The target is an acylphosphatase from Actinomycetota, a small enzyme that hydrolyzes acyl phosphates. The site centers on a helix rich in arginine and other polar residues, flanked by a glycine-containing loop and a second loop that presents a phenylalanine.

Target sequence: MPDVKAFRALISGRVQGVGFRQTCRHRARQLGIDGWVRNLPDGRVEIFAQGESEQLDELSSFLWSGSGFASVTGVETDSVNPDPNVGDFFIYPNPDPGGRPSD

Starting design, an 87-residue minibinder: MTFVERVIEVFARYSKKDPKLGAKYLRKLLKAKTEEEAIDVLVEVMLEQIPKATEEQKEIYGNFLDNVGDKEPSDEELEKFIAALFN

Co-folded model of the target and the binder:
């Protein structure tokens, strides 16, 4: 049985306004990774990813690559627990301390 | 016309410029049932084309993909993006 791991990462650089979230979603779906990605108000991109360790490593390498047109200067990754309520891979709205849903 | 139908129509028109690329991905686009699935196919085409894309084409790709989740693109925006996929 596959051993599901998860990470949360904060991606710095010229990573907003360049289509990066859509390429992350595409790559994650190719790899069978569940999770989400979103822009943060501070200019970083935040990603949560869960799946098999090998696929997570491939996604991490992809994040550093910038998908050919983003300019990634840093990826800060933390291991976290998998979330069984998260399936498939989505682009989420900007975080709100009150948990406000997107329209 | 739905977004998916618009994508298929424009993509088919530009497929003449590269019939192998066009046939490969038009087949996938015809299976897309949601906007997200159609966008996913377009991202796949873009990623295949990036190694030979100019900086201008990459800018067009990024502008389109970054905005497509916020609002439905105009016909002009969609055509510009898809044209850039085919050189």
């Amino acid at each position: 049985m596959p051993d599901v791991k998860a990470f949360r990462a904060l991606i710095s650089g010229r990573v907003q306004g360049v289509g990066f979230r859509q390429t992350c979603r595409h790559r994650a779906r190719q790899l069978g990774i569940d999770g989400w990605v979103r822009n943060l108000p501070d200019g970083r991109v935040e990603i949560f990813a869960q799946g098999e360790s090998e696929q997570l490593d491939e996604l991490s390498s992809f994040l550093w690559s910038g998908s050919g047109f983003a300019s990634v200067t840093g990826v800060e990754t933390d291991s976290v627990n998998p979330d069984p309520n998260v399936g498939d891979f989505f682009i989420y709205p900007n975080p709100d301390p009150g948990g406000r849903p997107s329209d | 016309m739905t977004f998916v139908e618009r994508v298929i129509e424009v993509f088919a028109r530009y497929s003449k410029k590269d019939p192998k690329l066009g046939a490969k991905y038009l087949r996938k686009l015809l299976k897309a049932k949601t906007e997200e699935e159609a966008i996913d196919v377009l991202v796949e085409v873009m990623l295949e084309q990036i190694p030979k894309a100019t900086e201008e084409q990459k800018e067009i790709y990024g502008n389109f993909l970054d905005n497509v989740g916020d609002k439905e693109p105009s016909d002009e925006e969609l055509e510009k993006f898809i044209a850039a996929l085919f050189n």

Every structure here, and every gain, loss or tie in binding, is computed rather than measured.

The binder meets the site with its third and fourth helices. Each variant is built on the working design, meaning the best so far, and compared with it.

## Glu36Gln

Binder Glu36, in helix 3, rests against target Arg25 and is changed to glutamine. The predicted outcome for binding is an improvement, and Gln36 enters the working design.

Gln36 stays against Arg25 and adds a hydrogen bond to target Gln22. Elsewhere, binder Asp70 gains contact with target Pro93 and a hydrogen bond to the Asn94 backbone. An amide has glutamate's reach but can both donate and accept hydrogen bonds, which may suit this polar patch.

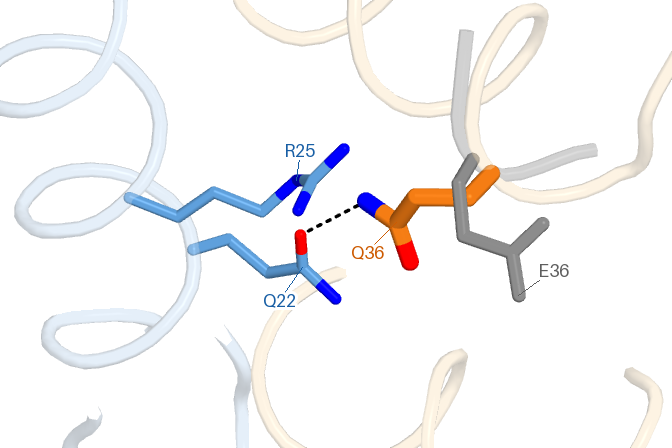
Glu36Gln beside target Gln22 and Arg25, with the old side chain gray, the new one orange and target residues blue. Here and below, any dashes link polar atoms that lie close in one sampled model; only those that persist from model to model count as bonds in the text.

## Gln36Tyr

Binder Gln36, which touches target Gln22 and Arg25, becomes tyrosine. With Gln36Tyr installed, the design is expected to be an inferior binder, so glutamine stays.

The ring lies against Arg25 but loses the bond to Gln22, and binder Glu44 and Leu47 part from target His26. The bulkier residue probably shifts helix 3, at a cost that new contacts elsewhere do not repay.

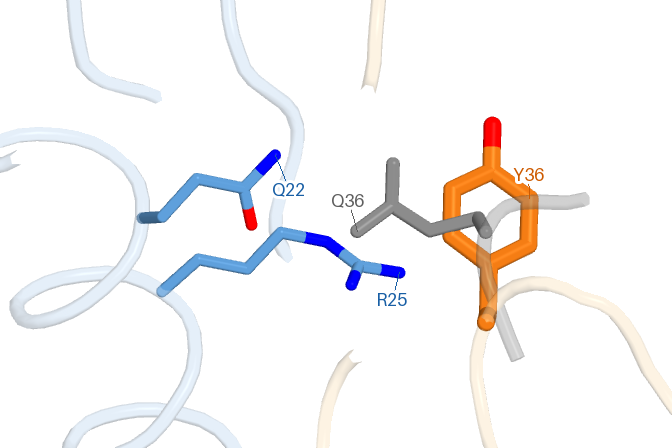
Gln36Tyr with target Gln22 and Arg25.

## Ile50Thr

Binder Ile50, in helix 3, leans on target Phe69. Predicted binding strength for the Ile50Thr variant is about level with the working design, which keeps isoleucine.

Threonine still reaches Phe69, and binder Tyr61 joins it, while binder Asp66 loses its salt bridge to target Arg21. A smaller branched side chain seems adequate here.

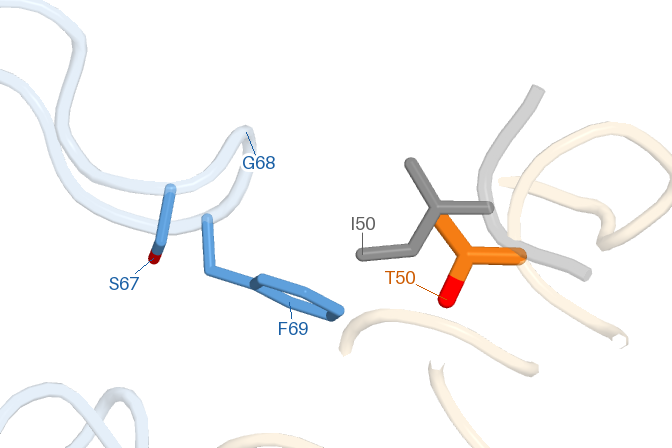
Ile50Thr next to target Ser67, Gly68 and Phe69.

## Glu44Trp

Binder Glu44, in helix 3, contacts target His26. When Glu44Trp is introduced, modelled binding declines, and the substitution is dropped.

Tryptophan also touches His26, and binder Tyr61 gains contact with target Phe69, so the contacts do not explain the decline. Removing a negative charge near an arginine-rich surface is one possible cost.

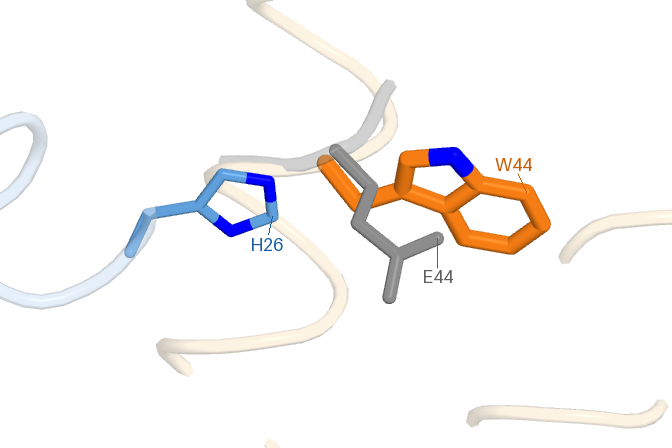
Glu44Trp with target His26.

## Gly62Tyr

Binder Gly62, in helix 4, shares a main-chain hydrogen bond with target Gly19. Upon Gly62Tyr, the complex is predicted to form less readily. Glycine is retained.

Tyrosine reaches target Val18 and Phe69, but the hydrogen bond disappears and binder Met46 and Ile50 come away from Phe69. Having no side chain likely lets glycine bring the two backbones together, where a ring props them apart.

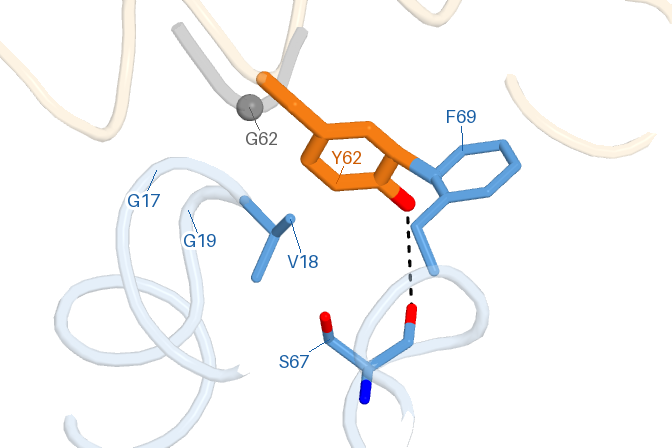
Gly62Tyr among target Gly17, Val18, Gly19, Ser67 and Phe69.

## Asp66Thr/Asp70Pro

Two aspartates in binder helix 4 change together. Both form salt bridges with target Arg21; Asp66 also hydrogen-bonds to the target's Gly17 backbone, while Asp70 touches target Pro93 and bonds to Asn94. In the presence of Asp66Thr/Asp70Pro, computed binding appears greatly diminished, and both aspartates stay.

The variant cannot be placed reliably on the target, so its contacts are unknown. Lost charge pairing and a helix distorted by proline are plausible causes, but this variant cannot separate the two substitutions.

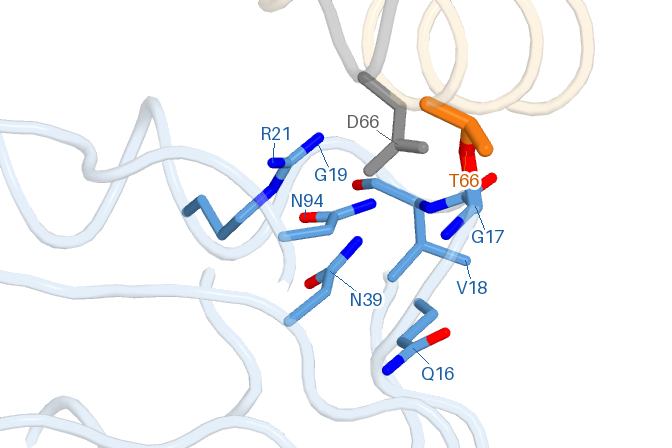
Asp66Thr with nearby target residues, including Gly17, Val18, Gly19 and Arg21.

## Leu47Tyr

Binder Leu47, in helix 3, sits against target His26 and is replaced by tyrosine. The result is a predicted gain in binding, and Tyr47 is carried forward.

Tyrosine contacts target Thr23 and His26 and hydrogen-bonds to the Ser67 backbone. Binder Tyr61 meets target Phe69, and binder Asp66 trades its Arg21 salt bridge for bonds to the target backbone at Val18 and Gly19. The hydroxyl-tipped ring probably helps by spanning the gap between the target's helix and its neighboring loop.

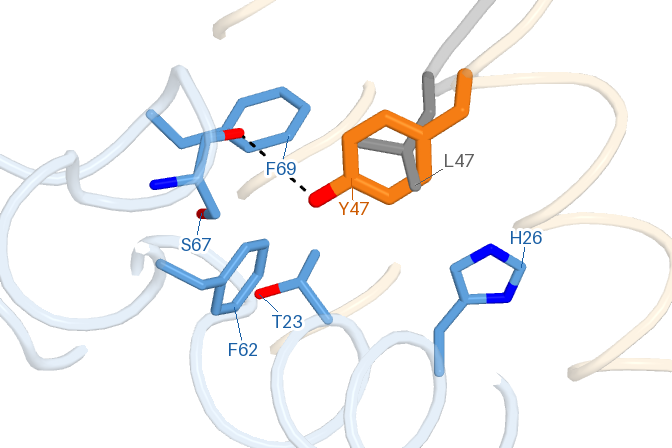
Leu47Tyr among target Thr23, His26, Phe62, Ser67 and Phe69.

## Ile39Val/Tyr47Ser

In binder helix 3, Ile39 only grazes target Gln22, whereas Tyr47 engages target Thr23, His26 and Ser67. With Ile39Val/Tyr47Ser in place, the design is predicted to be a far poorer binder. Neither substitution is kept.

Val39 remains marginal, Ser47 has no stable partner, and binder Asp70 loses contacts with target Pro93 and Asn94. Serine seems too short to put its hydroxyl where tyrosine does, although a cost from Val39 cannot be excluded.

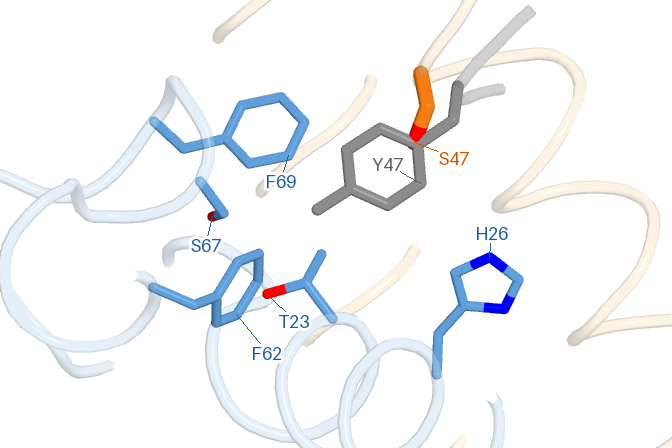
Tyr47Ser with target Thr23, His26, Phe62, Ser67 and Phe69.

## Met46Gln

Binder Met46, in helix 3, lies against target Phe69. Computed binding strength for the Met46Gln variant is much lower than for the working design, so methionine remains.

Glutamine still touches Phe69. Binder Asp66 regains its salt bridge to target Arg21, while binder Asp70 loses contacts with target Pro93 and Asn94. Since glutamine and methionine are similar in length, polarity is the likely problem: an amide is costly to bury against a hydrophobic ring.

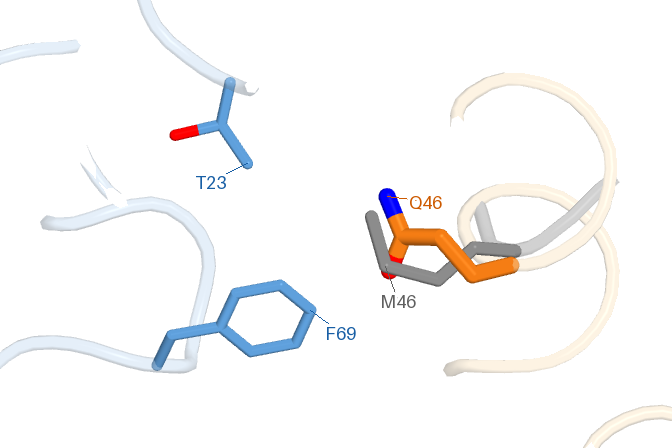
Met46Gln beside target Thr23 and Phe69.

## Thr2Asn

Binder Thr2 lies in the N-terminal loop and has no lasting contact with the target. When Thr2Asn is introduced, predicted binding holds roughly steady, and the working design is unchanged.

Asparagine finds no partner either, consistent with a position away from the interface.

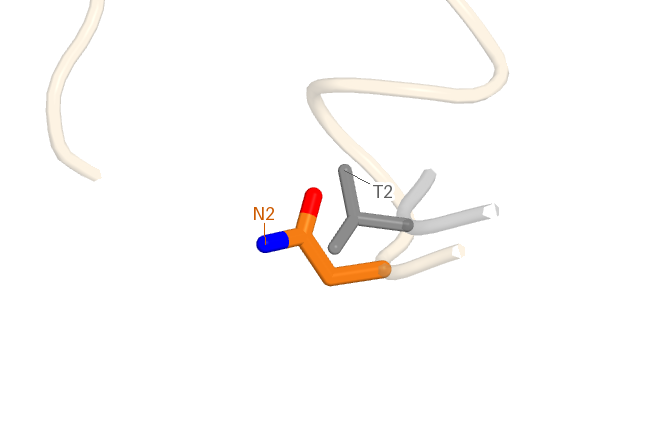
Thr2Asn, with no target residue near enough to be drawn.

## Lys58Gln

Binder Lys58, in helix 4, just brushes target Phe69. Upon Lys58Gln, the complex is expected to form less readily, and lysine stays.

Glutamine makes fuller contact with Phe69 and nothing else shifts, which leaves the decline unexplained. More contact alone does not guarantee a better prediction.

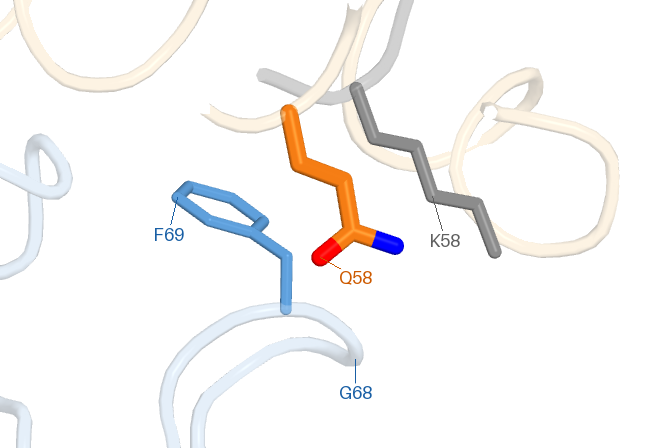
Lys58Gln near target Gly68 and Phe69.

## Asp66Ala

Binder Asp66 hydrogen-bonds to the target backbone at Gly17, Val18 and Gly19, and its own backbone bonds to target Arg21. In the presence of Asp66Ala, modelled binding appears diminished. Aspartate is retained.

Alanine merely touches Gly17. The bond between binder Gly62 and target Gly19 also goes, as do contacts from binder Asp70 to target Pro93 and Asn94. A carboxylate can gather a loop's backbone NH groups around it, which probably anchors helix 4 as a methyl group cannot.

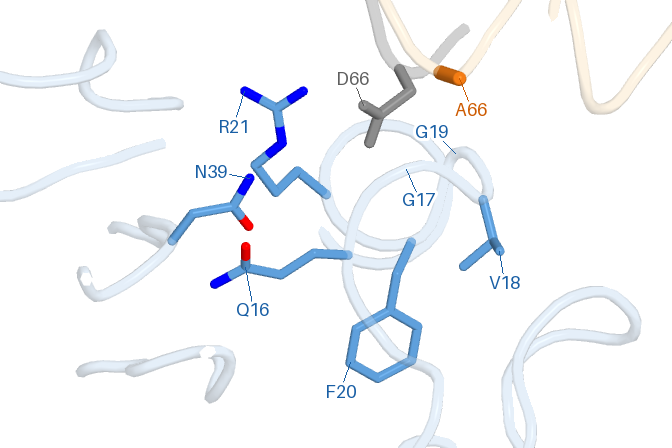
Asp66Ala with the target stretch from Gln16 to Arg21, and Asn39.

## Leu65Met

Binder Leu65, in helix 4, presses against target Gln22 and is changed to methionine. The predicted outcome is a large decline in binding, so leucine stays.

Methionine keeps the same partner, and the contacts offer no explanation. Branched leucine may fill this space better than a flexible, linear chain.

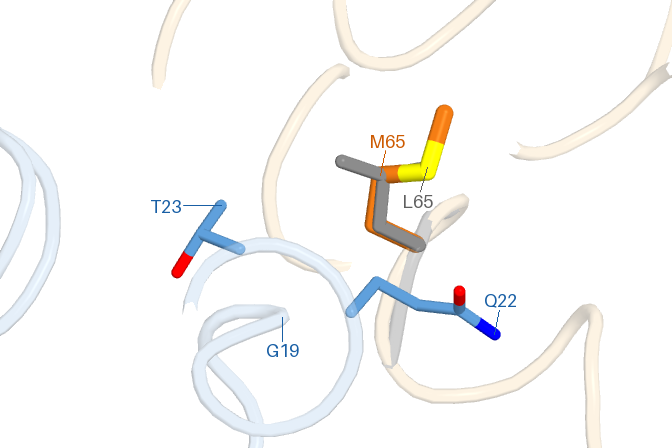
Leu65Met beside target Gly19, Gln22 and Thr23.

## Asp70Glu

Binder Asp70 pairs with target Arg21, touches Pro93 and hydrogen-bonds to Asn94. With Asp70Glu installed, the design is expected to bind less well, and aspartate is kept.

Glutamate preserves the salt bridge but loses Pro93 and Asn94, while binder Asp66 regains its own bridge to Arg21. The charge is the same, so the extra methylene likely misplaces the carboxylate for the other contacts.

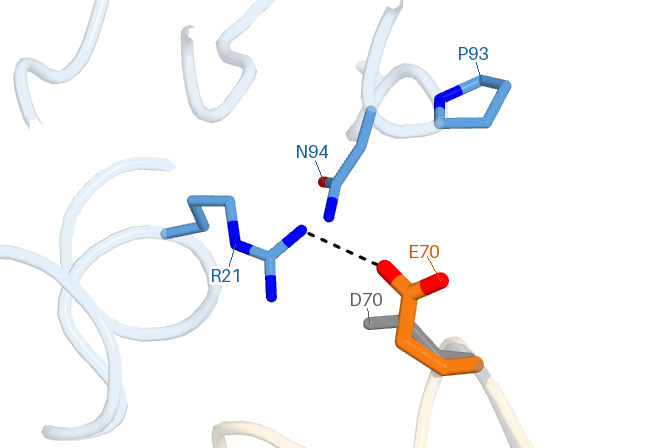
Asp70Glu with target Arg21, Pro93 and Asn94.

## Glu37Asp/Gly69Ala

Binder Glu37, in helix 3, has no consistent target partner, and binder Gly69, in helix 4, only skims target Gln22. Predicted binding strength for the Glu37Asp/Gly69Ala variant is higher than for the working design. Both substitutions are adopted.

Asp37 forms a salt bridge with target Arg29, and Ala69 settles against target Ile91. Binder Gln36 adds a hydrogen bond to target Arg25 and contact with Arg29. Binder Asp40 gains a hydrogen bond to target His26 but loses its Arg25 salt bridge, and binder Tyr47 leaves target Thr23 and His26. The new charge pair, the added methyl contact and alanine's preference for helices could all contribute; neither substitution can be credited alone.

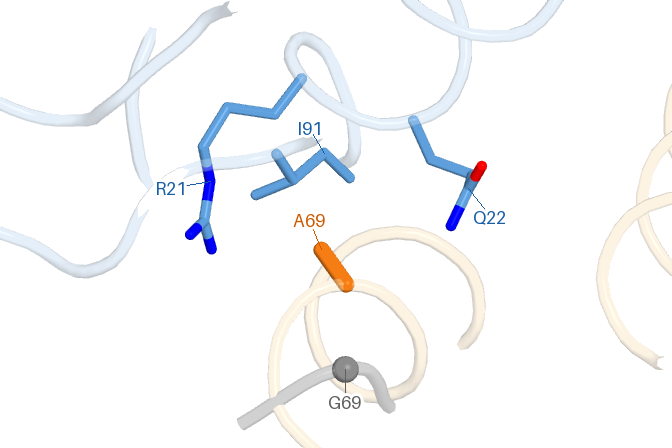
Gly69Ala among target Arg21, Gln22 and Ile91.

## Ala69Met

Binder Ala69 rests on target Ile91. When Ala69Met is introduced, computed binding declines sharply, and alanine stays.

Methionine loses Ile91 and makes only glancing contact with target Gln22 and Pro93. Helix 3 returns toward its earlier contacts: binder Tyr47 recovers target Thr23 and His26, but binder Gln36 and Asp37 release target Arg29. The long side chain probably fits poorly and shifts the binder.

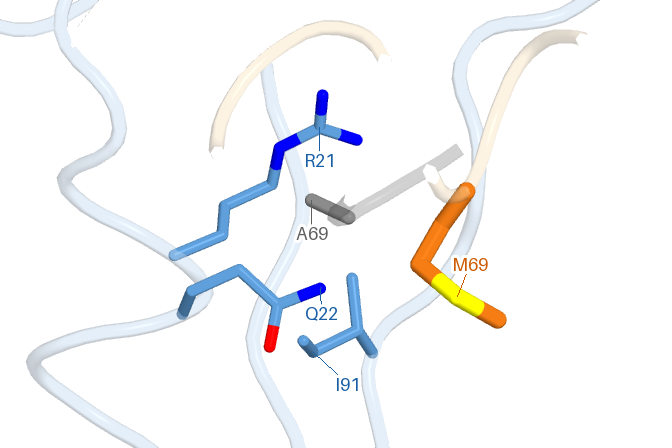
Ala69Met with target Arg21, Gln22 and Ile91.

## Ala69Leu

The same binder alanine, against target Ile91, now becomes leucine. Upon Ala69Leu, the complex is predicted to form less readily, and the substitution is set aside.

Leucine keeps Ile91 and adds target Arg21 and Gln22, which may be why it costs less than methionine. Yet binder Gln36 and Asp37 again lose target Arg29, suggesting that bulk here disturbs the fit of the neighboring helix.

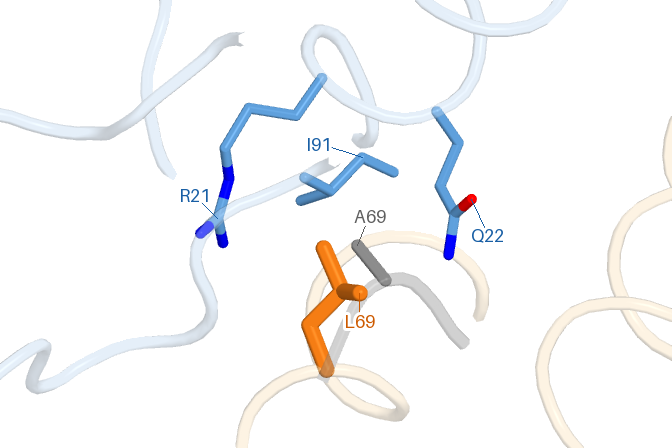
Ala69Leu beside target Arg21, Gln22 and Ile91.

## The final design

The best design overall carries Glu36Gln/Glu37Asp/Leu47Tyr/Gly69Ala. It is predicted to bind far better than the starting design, and its interface is modelled with confidence.

Final sequence: MTFVERVIEVFARYSKKDPKLGAKYLRKLLKAKTEQDAIDVLVEVMYEQIPKATEEQKEIYGNFLDNVADKEPSDEELEKFIAALFN

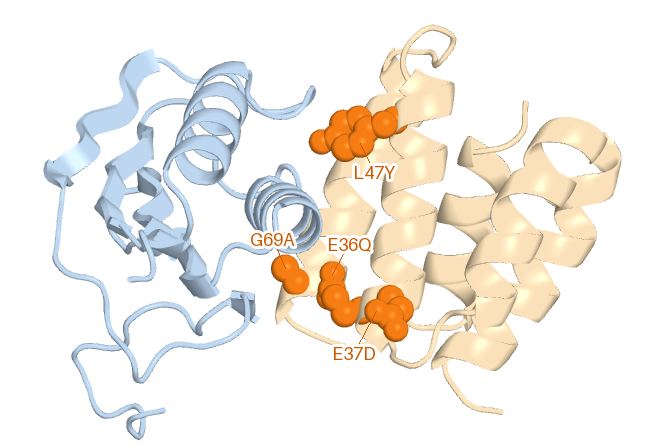
The whole final complex, with the target pale blue, the binder pale orange and side chains that differ from the start as orange spheres.

## What this target wants from a binder

Along the target's basic helix, the predictions favor compact polar and acidic side chains. An amide at binder position 36 bonds to target Gln22 and Arg25. Binder aspartates at 37 and 40 pair with target Arg29, and those at 66 and 70 with target Arg21. The target's Gly17 to Gly19 loop is engaged through its backbone, by binder Asp66 and a closely approaching Gly62.

Around target Phe69, they favor hydrophobic cover from binder Met46, Ile50 and Tyr61, with threonine tolerated at 50. They also favor tyrosine at binder position 47, long enough to reach the target's Ser67 backbone, leucine at 65 against target Gly19 and Gln22, and a small alanine at 69 against target Ile91, though alanine's gain over glycine is seen only together with Asp37.

In the binder, the predictions argue against bulky residues at 36, 44, 62 and 69, glutamine at 46 or 58, and removal of the carboxylate at 66. Even the conservative Leu65Met and Asp70Glu weaken predicted binding, so shape and reach appear to matter alongside chemical class.